# Substitutions in a nanobody directed at a THUMP domain

The target was the THUMP domain of ribosomal RNA large subunit methyltransferase K/L from Psychromonas ingrahamii: QGYKVCLWSRFASRVLLKLSEFKVLDSMDLYLGCSNIPWETHFDVDKTFSIDFSGTNDEIRNTQFGALKIKDAIVDRFRKHFDERPNVQKRDADIRFNGRLWKDKATIYLDL

The starting binder was a 125-residue nanobody: QVQLVESGGGLVQAGGSLRLSCAASGSTSSIFVTGWYRQAPGKQRELVAAILRDGTTVYADSVKGRFTISRGNAKNTVYLQMNSLSVEDTAVYYCAAYAPLPIGNPGVLIFDLYWGQGTQVTVSS

Computed backbone of the complex, before any changes:
């Protein structure tokens, strides 16, 4: 049934659930850090998801590349645990995630 | 500003039972999920069970049917009843709760996990 915190969103313009934060120097750090998130406790494999990523550093210079690494971590974790993957959907996805890279720290949110 | 204190850990023989307690203090009315995580030596911390504000419960497959999470009525306490324990349940058990961060931008509400100190559970054969 997911999270019933949606009633709070009527009193804030944005409601975020912080899933993790970790140090990231390069794309492997981003992938490995995200691989430790238990994505499957947040949404079912039959749901669609999207990722918005913001921020860059010396090694991760493209926000679309950052989003791609997070997507890879999600997909690979679902395949490892369930031999299935959820589908990405750019518009109107069932679940939206946000990644932020600032001063070599990545923070991952579920956008509620 | 949520503080979580676990109790009830200890040594128990395989097949036995323990009941863990997590007492919350501070801004507890803002908690929307409280859960139990565990970490065995050399392993990643994993979710064991969680209870949402509306009473919905979630369990890891490895503990379904053996563990029960519940909330005290008039108190800010969450319990984990652990039955039919085995050596594989040996771990440090942490209480965790999702609650709003005390500082944030106007119009933005961020929920983050607050953690207790952990309580050791050791199951001997």

In the starting model, the binder's CDR3 loop paired with a target strand running from Arg14 to Lys18, through backbone hydrogen bonds from Gly107, Leu109 and Phe111. Nonpolar side chains covered target Trp8, Leu16 and Leu17, and Asp112 formed a salt bridge with target Lys18.

Numbering is sequential rather than by an antibody scheme, and residues are the binder's unless marked as the target's. All structures and binding effects described here were predicted, not measured.

## 1. V33T and D112E

The V33T/D112E variant, modelled with the target, seemingly bound about as well as the starting design, which was retained. Val33 in CDR1 had made no steady contact. Glutamate preserved the charge that Asp112 had presented to target Lys18, but the pose was too uncertain to confirm a salt bridge.

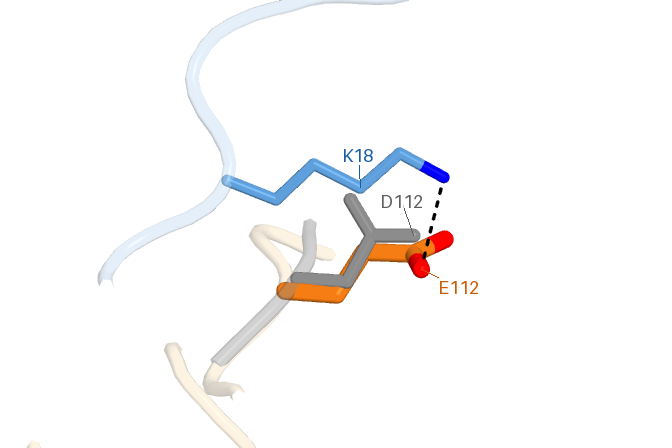
D112E beside target Lys18, with the old side chain gray, the new one orange and the target residue blue. Here and below, any dashes link polar atoms that lie close in one sampled model; the discussion ignores those that don't recur across predictions.

## 2. I110L and D112Y

All told, the I110L/D112Y variant was predicted to bind more weakly. Ile110 had rested against target Leu16 and Tyr109. Altered branching there, or loss of the charge facing target Lys18, may have been responsible, although no reliable pose emerged.

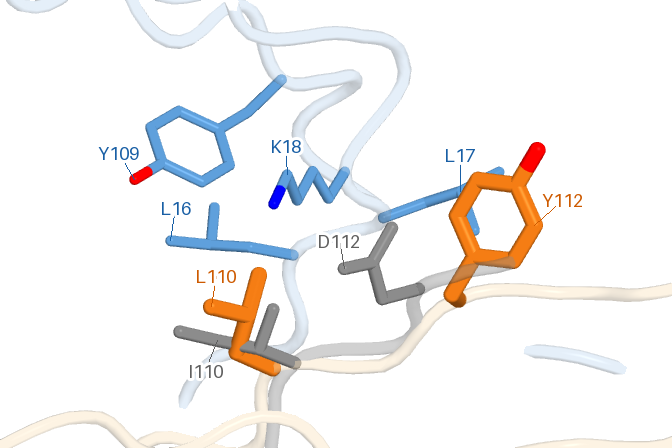
I110L and D112Y with target Leu16, Leu17, Lys18 and Tyr109.

## 3. R53K and Y98P

Here R53K and Y98P were examined. Predicted binding was diminished. Arg53 in CDR2 had only grazed target Trp8, whereas Tyr98 in CDR3 had contacted target Leu17 and hydrogen-bonded to the target Lys18 backbone. Proline could not donate that bond, a possible cause that the uncertain model left unconfirmed.

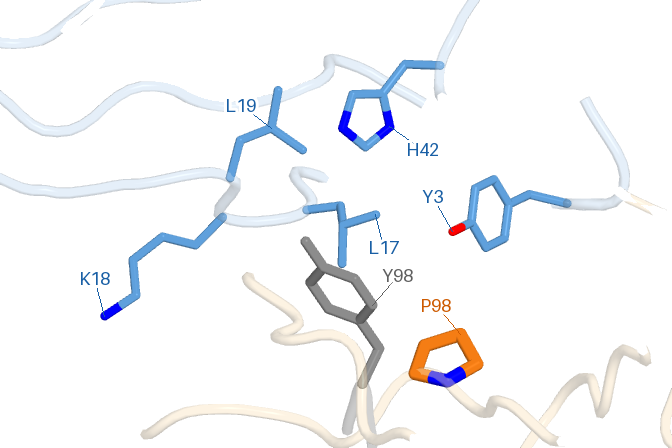
Y98P with target Tyr3, Leu17 and Lys18.

## 4. D54E and V108Q

The substitution pair D54E/V108Q was predicted to underperform the best design so far. Asp54 in CDR2 had formed a salt bridge with target Lys4, and Val108 had brushed target Arg14 and Leu16. The longer acid or the polar glutamine may have fitted poorly, but neither could be placed reliably.

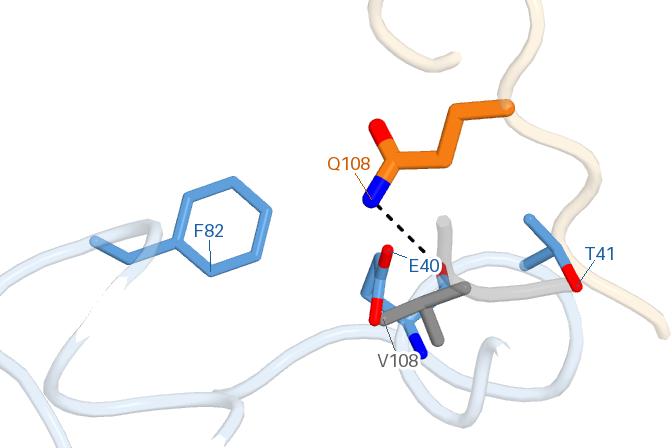
V108Q with target Glu40, Thr41 and Phe82, the old binder overlaid on the new pose.

## 5. G107L and L109W

The modelled G107L/L109W variant was seemingly a weaker binder. Both original residues had paired with the target backbone, and Leu109 had also lain against target Trp8. Added bulk may have crowded this pairing, though the new geometry was unresolved.

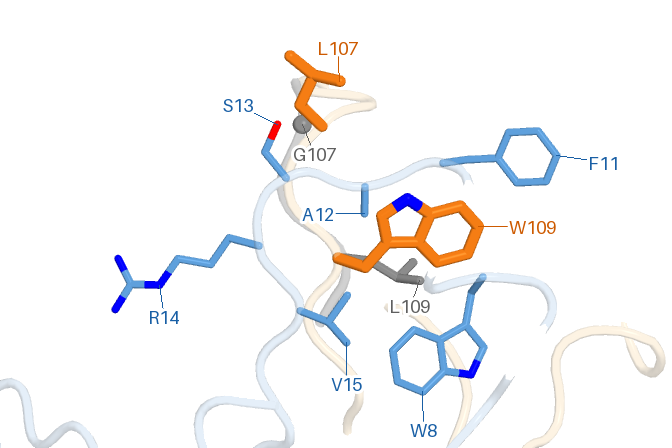
G107L and L109W with target Trp8, Ser13 and Arg14.

## 6. V33T and R53K

Overall, the V33T/R53K variant was predicted to bind slightly more strongly, and it became the best design so far. Neither Thr33 nor Lys53 touched the target steadily. The marginal contact of Arg53 with target Trp8 disappeared, as did a hydrogen bond from framework Gln44 to target Asn36. The contacts did not explain the gain.

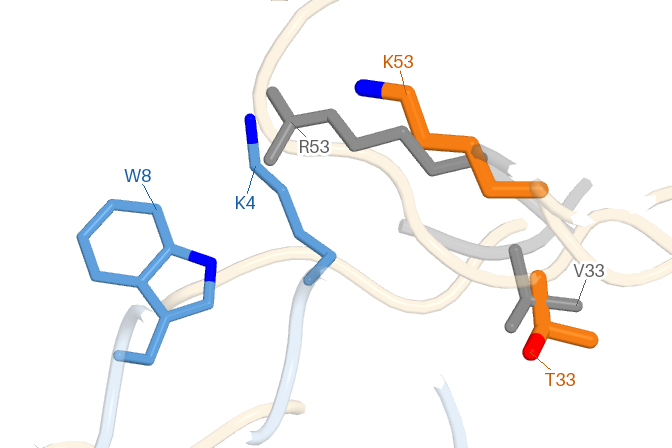
V33T and R53K with target Lys4 and Trp8.

## 7. S29F and F32D

Here S29F and F32D, both in CDR1, were examined. Computed binding was diminished. Ser29 had lacked a stable contact, while Phe32 had covered target Leu17, a nonpolar surface ill suited to aspartate. Without a dependable pose, neither substitution could be singled out.

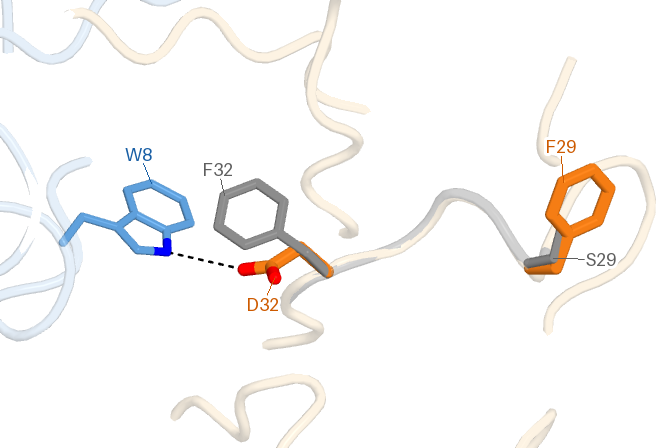
S29F and F32D with target Trp8, the old binder overlaid on the new pose.

## 8. G107Q and D112Q

The pair G107Q/D112Q roughly matched the best design so far in predicted binding and was not kept. Gln107 preserved the backbone bonds to target Ser13 and Arg14, so these did not require glycine. Gln112 replaced the salt bridge to target Lys18 with a hydrogen bond, suggesting that a neutral polar partner could serve.

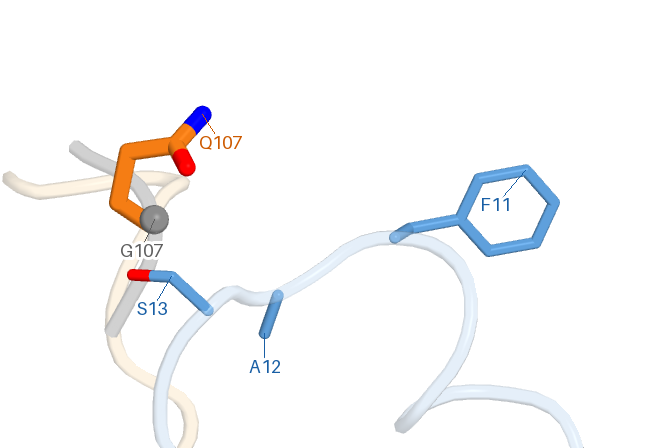
G107Q with target Phe11, Ala12 and Ser13.

## 9. F32N and Y98F

The F32N/Y98F variant, modelled in complex, was seemingly little different as a binder and was set aside. The pose shifted, taking both positions from target Leu17 toward target Trp8, and Phe98 lacked the hydroxyl for bonding to the target Lys18 backbone. New hydrogen bonds, from Thr33 to target Trp8 and framework Tyr37 to the target Tyr3 backbone, may have compensated.

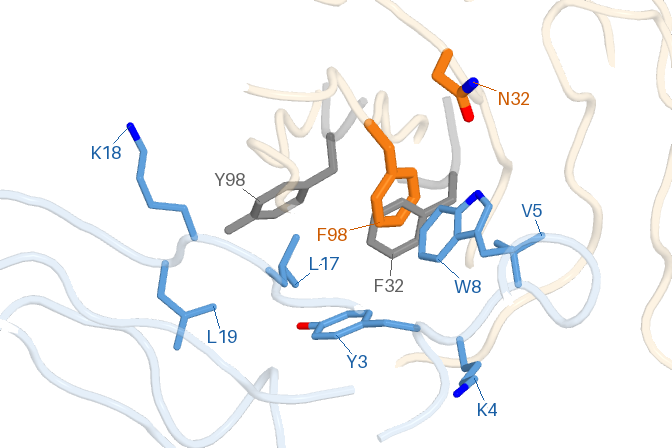
F32N and Y98F with target Tyr3, Trp8, Leu17 and Lys18.

## 10. V108W and I110L

All told, the V108W/I110L variant was predicted to bind far more weakly, and its pose was uncertain. Tryptophan may have been too large where Val108 had skimmed target Arg14 and Leu16. Leucine, as in design 2, may have disturbed the fit against target Leu16 and Tyr109.

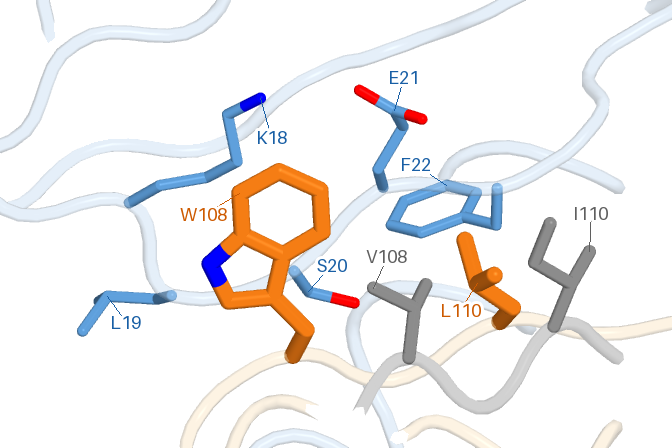
V108W and I110L with target Lys18 to Phe22, the old binder overlaid on the new pose.

## 11. G107N and L109F

Here G107N and L109F were examined. Predicted binding was reduced, with no trustworthy pose. Because position 107 had accepted glutamine, the likelier problem was an aromatic ring replacing Leu109 beside target Trp8, although this was not tested alone.

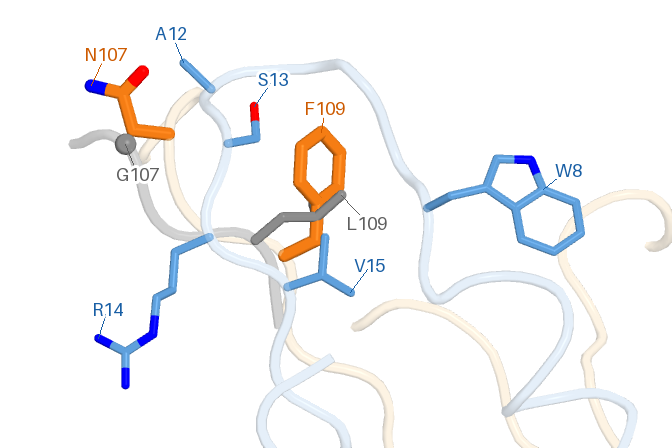
G107N and L109F with target Trp8, Ser13 and Arg14.

## 12. K53R and P100R

The pair K53R/P100R was predicted to fall far below the best design so far. K53R restored the starting residue at a position with little contact, whereas P100R replaced a rigid CDR3 residue lying against target Trp8 with a flexible, charged one. Loop shape may have suffered, but the new contacts were indeterminate.

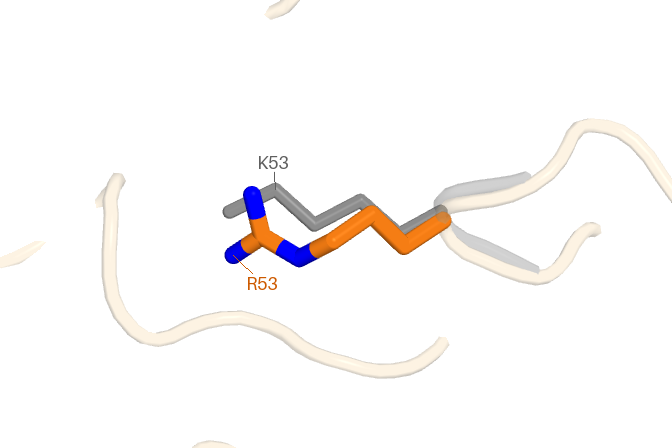
K53R, the old binder overlaid on the new pose, with no target residue near enough to draw.

## 13. S29F and Y98K

The modelled S29F/Y98K variant was seemingly a much weaker binder and could not be placed with confidence. Lysine removed the ring that had met target Leu17 and may have brought like charge near target Lys18. S29F, shared with design 7, could also have contributed.

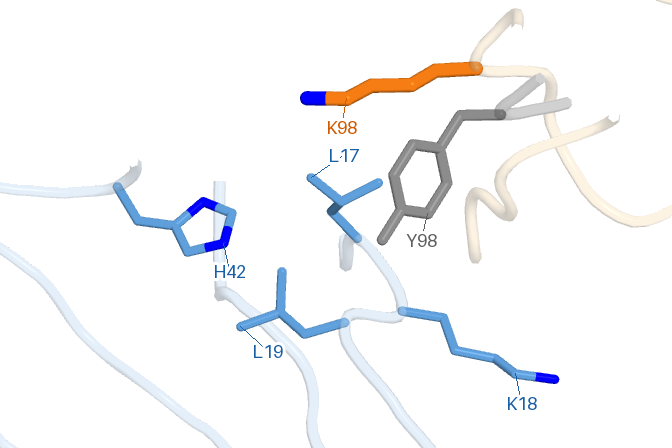
Y98K with target Leu17, Lys18, Leu19 and His42.

## 14. Y98L and D112E

On balance, the Y98L/D112E variant was expected to bind about equally well and was not adopted. In a different pose, Leu98 met target Leu7 instead of target Leu17 and Lys18, and Glu112 only grazed the latter two, without a salt bridge. The rearrangement may have offset those losses.

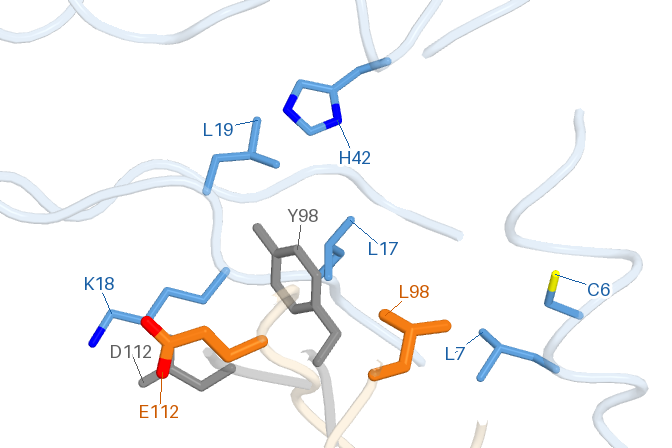
Y98L and D112E with target Leu7, Leu17 and Lys18.

## 15. V108W and F111I

Here V108W and F111I were examined. Predicted binding was greatly diminished. Phe111 had paired with the target strand while its ring contacted target Trp8, Val15 and Leu17, a patch that isoleucine might underfill. However, the pose was unreliable, and V108W had also accompanied the large loss in design 10.

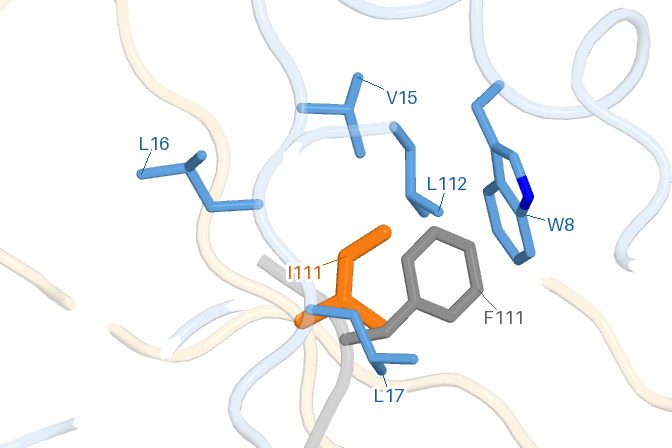
F111I with target Trp8, Val15, Leu16 and Leu17.

## 16. F32D and I103T

The pair F32D/I103T was predicted to outperform the best design so far and was carried forward. Position 103 in CDR3 made no steady contact before or after. Asp32 only brushed target Trp8, and the pose shifted, releasing target Leu17 from positions 32 and 98.

As in design 9, Thr33 gained packing and a hydrogen bond with target Trp8, and Tyr37 bonded to the target Tyr3 backbone. A small polar residue at 32 may have favored this arrangement, although F32D had fared worse alongside S29F.

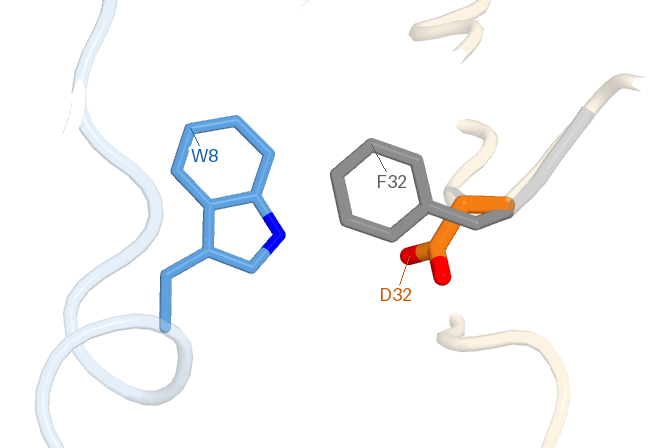
F32D with target Trp8, the old binder overlaid on the new pose.

## 17. D32W and D112Q

The D32W/D112Q variant, modelled with the target, was seemingly a weaker binder. Trp32 settled against target Tyr3, Val5, Leu17 and Leu112, and Gln112 against target Lys18. However, the pose shifted and the contacts just gained by Thr33 and Tyr37 were lost, which may have outweighed the added packing.

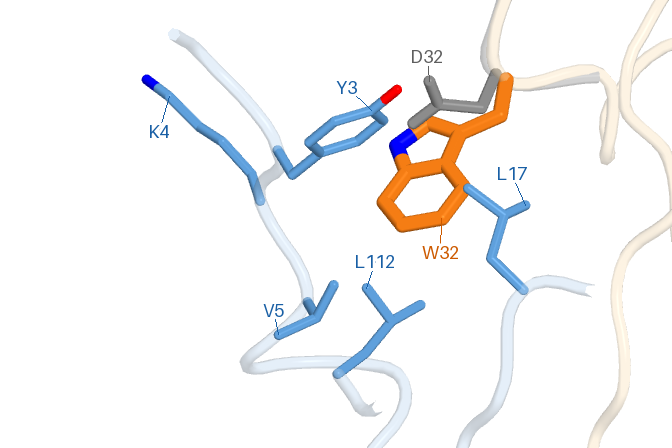
D32W with target Tyr3, Val5 and Leu17, the old binder overlaid on the new pose.

## 18. T56S and G107A

All told, the T56S/G107A variant was predicted to bind more strongly and became the best design so far. In CDR2, Thr56 had leaned on target Leu7, whereas Ser56 hydrogen-bonded to target Arg10. Asp54 gained a salt bridge to that arginine, and Val58 reached target Cys6. Ala107 kept glycine's backbone bonds, so the gain plausibly arose at CDR2, though neither substitution was isolated.

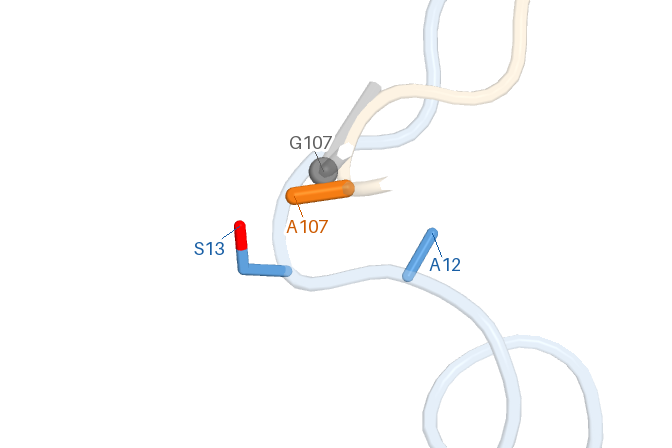
G107A with target Ala12 and Ser13.

## 19. T33V and A107G

Here the reversions T33V and A107G were examined. Predicted binding was sharply diminished. Gly107 retained the backbone bonds, but Val33, lacking a hydroxyl, lost threonine's hydrogen bond and packing with target Trp8 and merely skimmed target Phe11. The bond from Tyr37 to target Tyr3 also disappeared. This implicated position 33 without excluding an effect of glycine's flexibility.

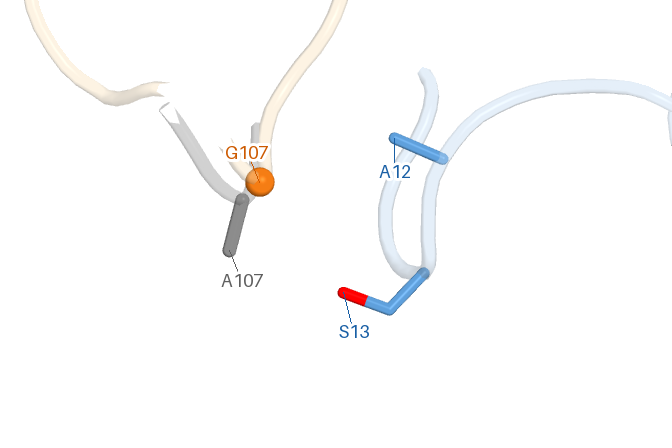
A107G with target Ala12 and Ser13.

## The resulting design and the target's preferences

Design 18 was the best overall: QVQLVESGGGLVQAGGSLRLSCAASGSTSSIDTTGWYRQAPGKQRELVAAILKDGSTVYADSVKGRFTISRGNAKNTVYLQMNSLSVEDTAVYYCAAYAPLPTGNPAVLIFDLYWGQGTQVTVSS

It carried F32D, V33T, R53K, T56S, I103T and G107A and was predicted to bind far better than the starting design, with moderate confidence in the modelled interface.

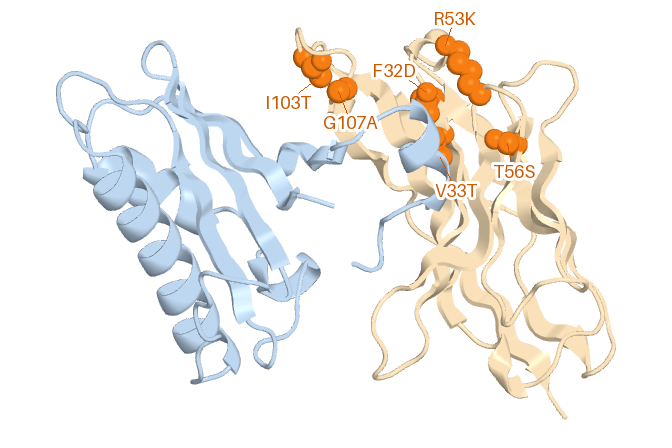
The whole final complex, with the target pale blue, the binder pale orange and side chains differing from the start as orange spheres.

The predictions favored a CDR3 paired with the target strand, with nonpolar Leu109, Ile110 and Phe111 covering target Trp8, Val15, Leu16 and Tyr109. Alanine suited position 107. At the target helix, they favored small hydroxyl side chains at 33 and 56, facing target Trp8 and Arg10 respectively, an acid at 54, and aliphatic residues at 52 and 58. Framework aromatics Tyr37 and Trp115 covered target Tyr3, and this pose was associated with a small polar residue at 32.

Disfavored designs carried aromatics at 29, 108, 109 or 112, tryptophan at 32, proline or lysine at 98, arginine at 100, or replacements of Thr33, Ile110 or Phe111. Because substitutions came in pairs, each of these preferences remained an inference.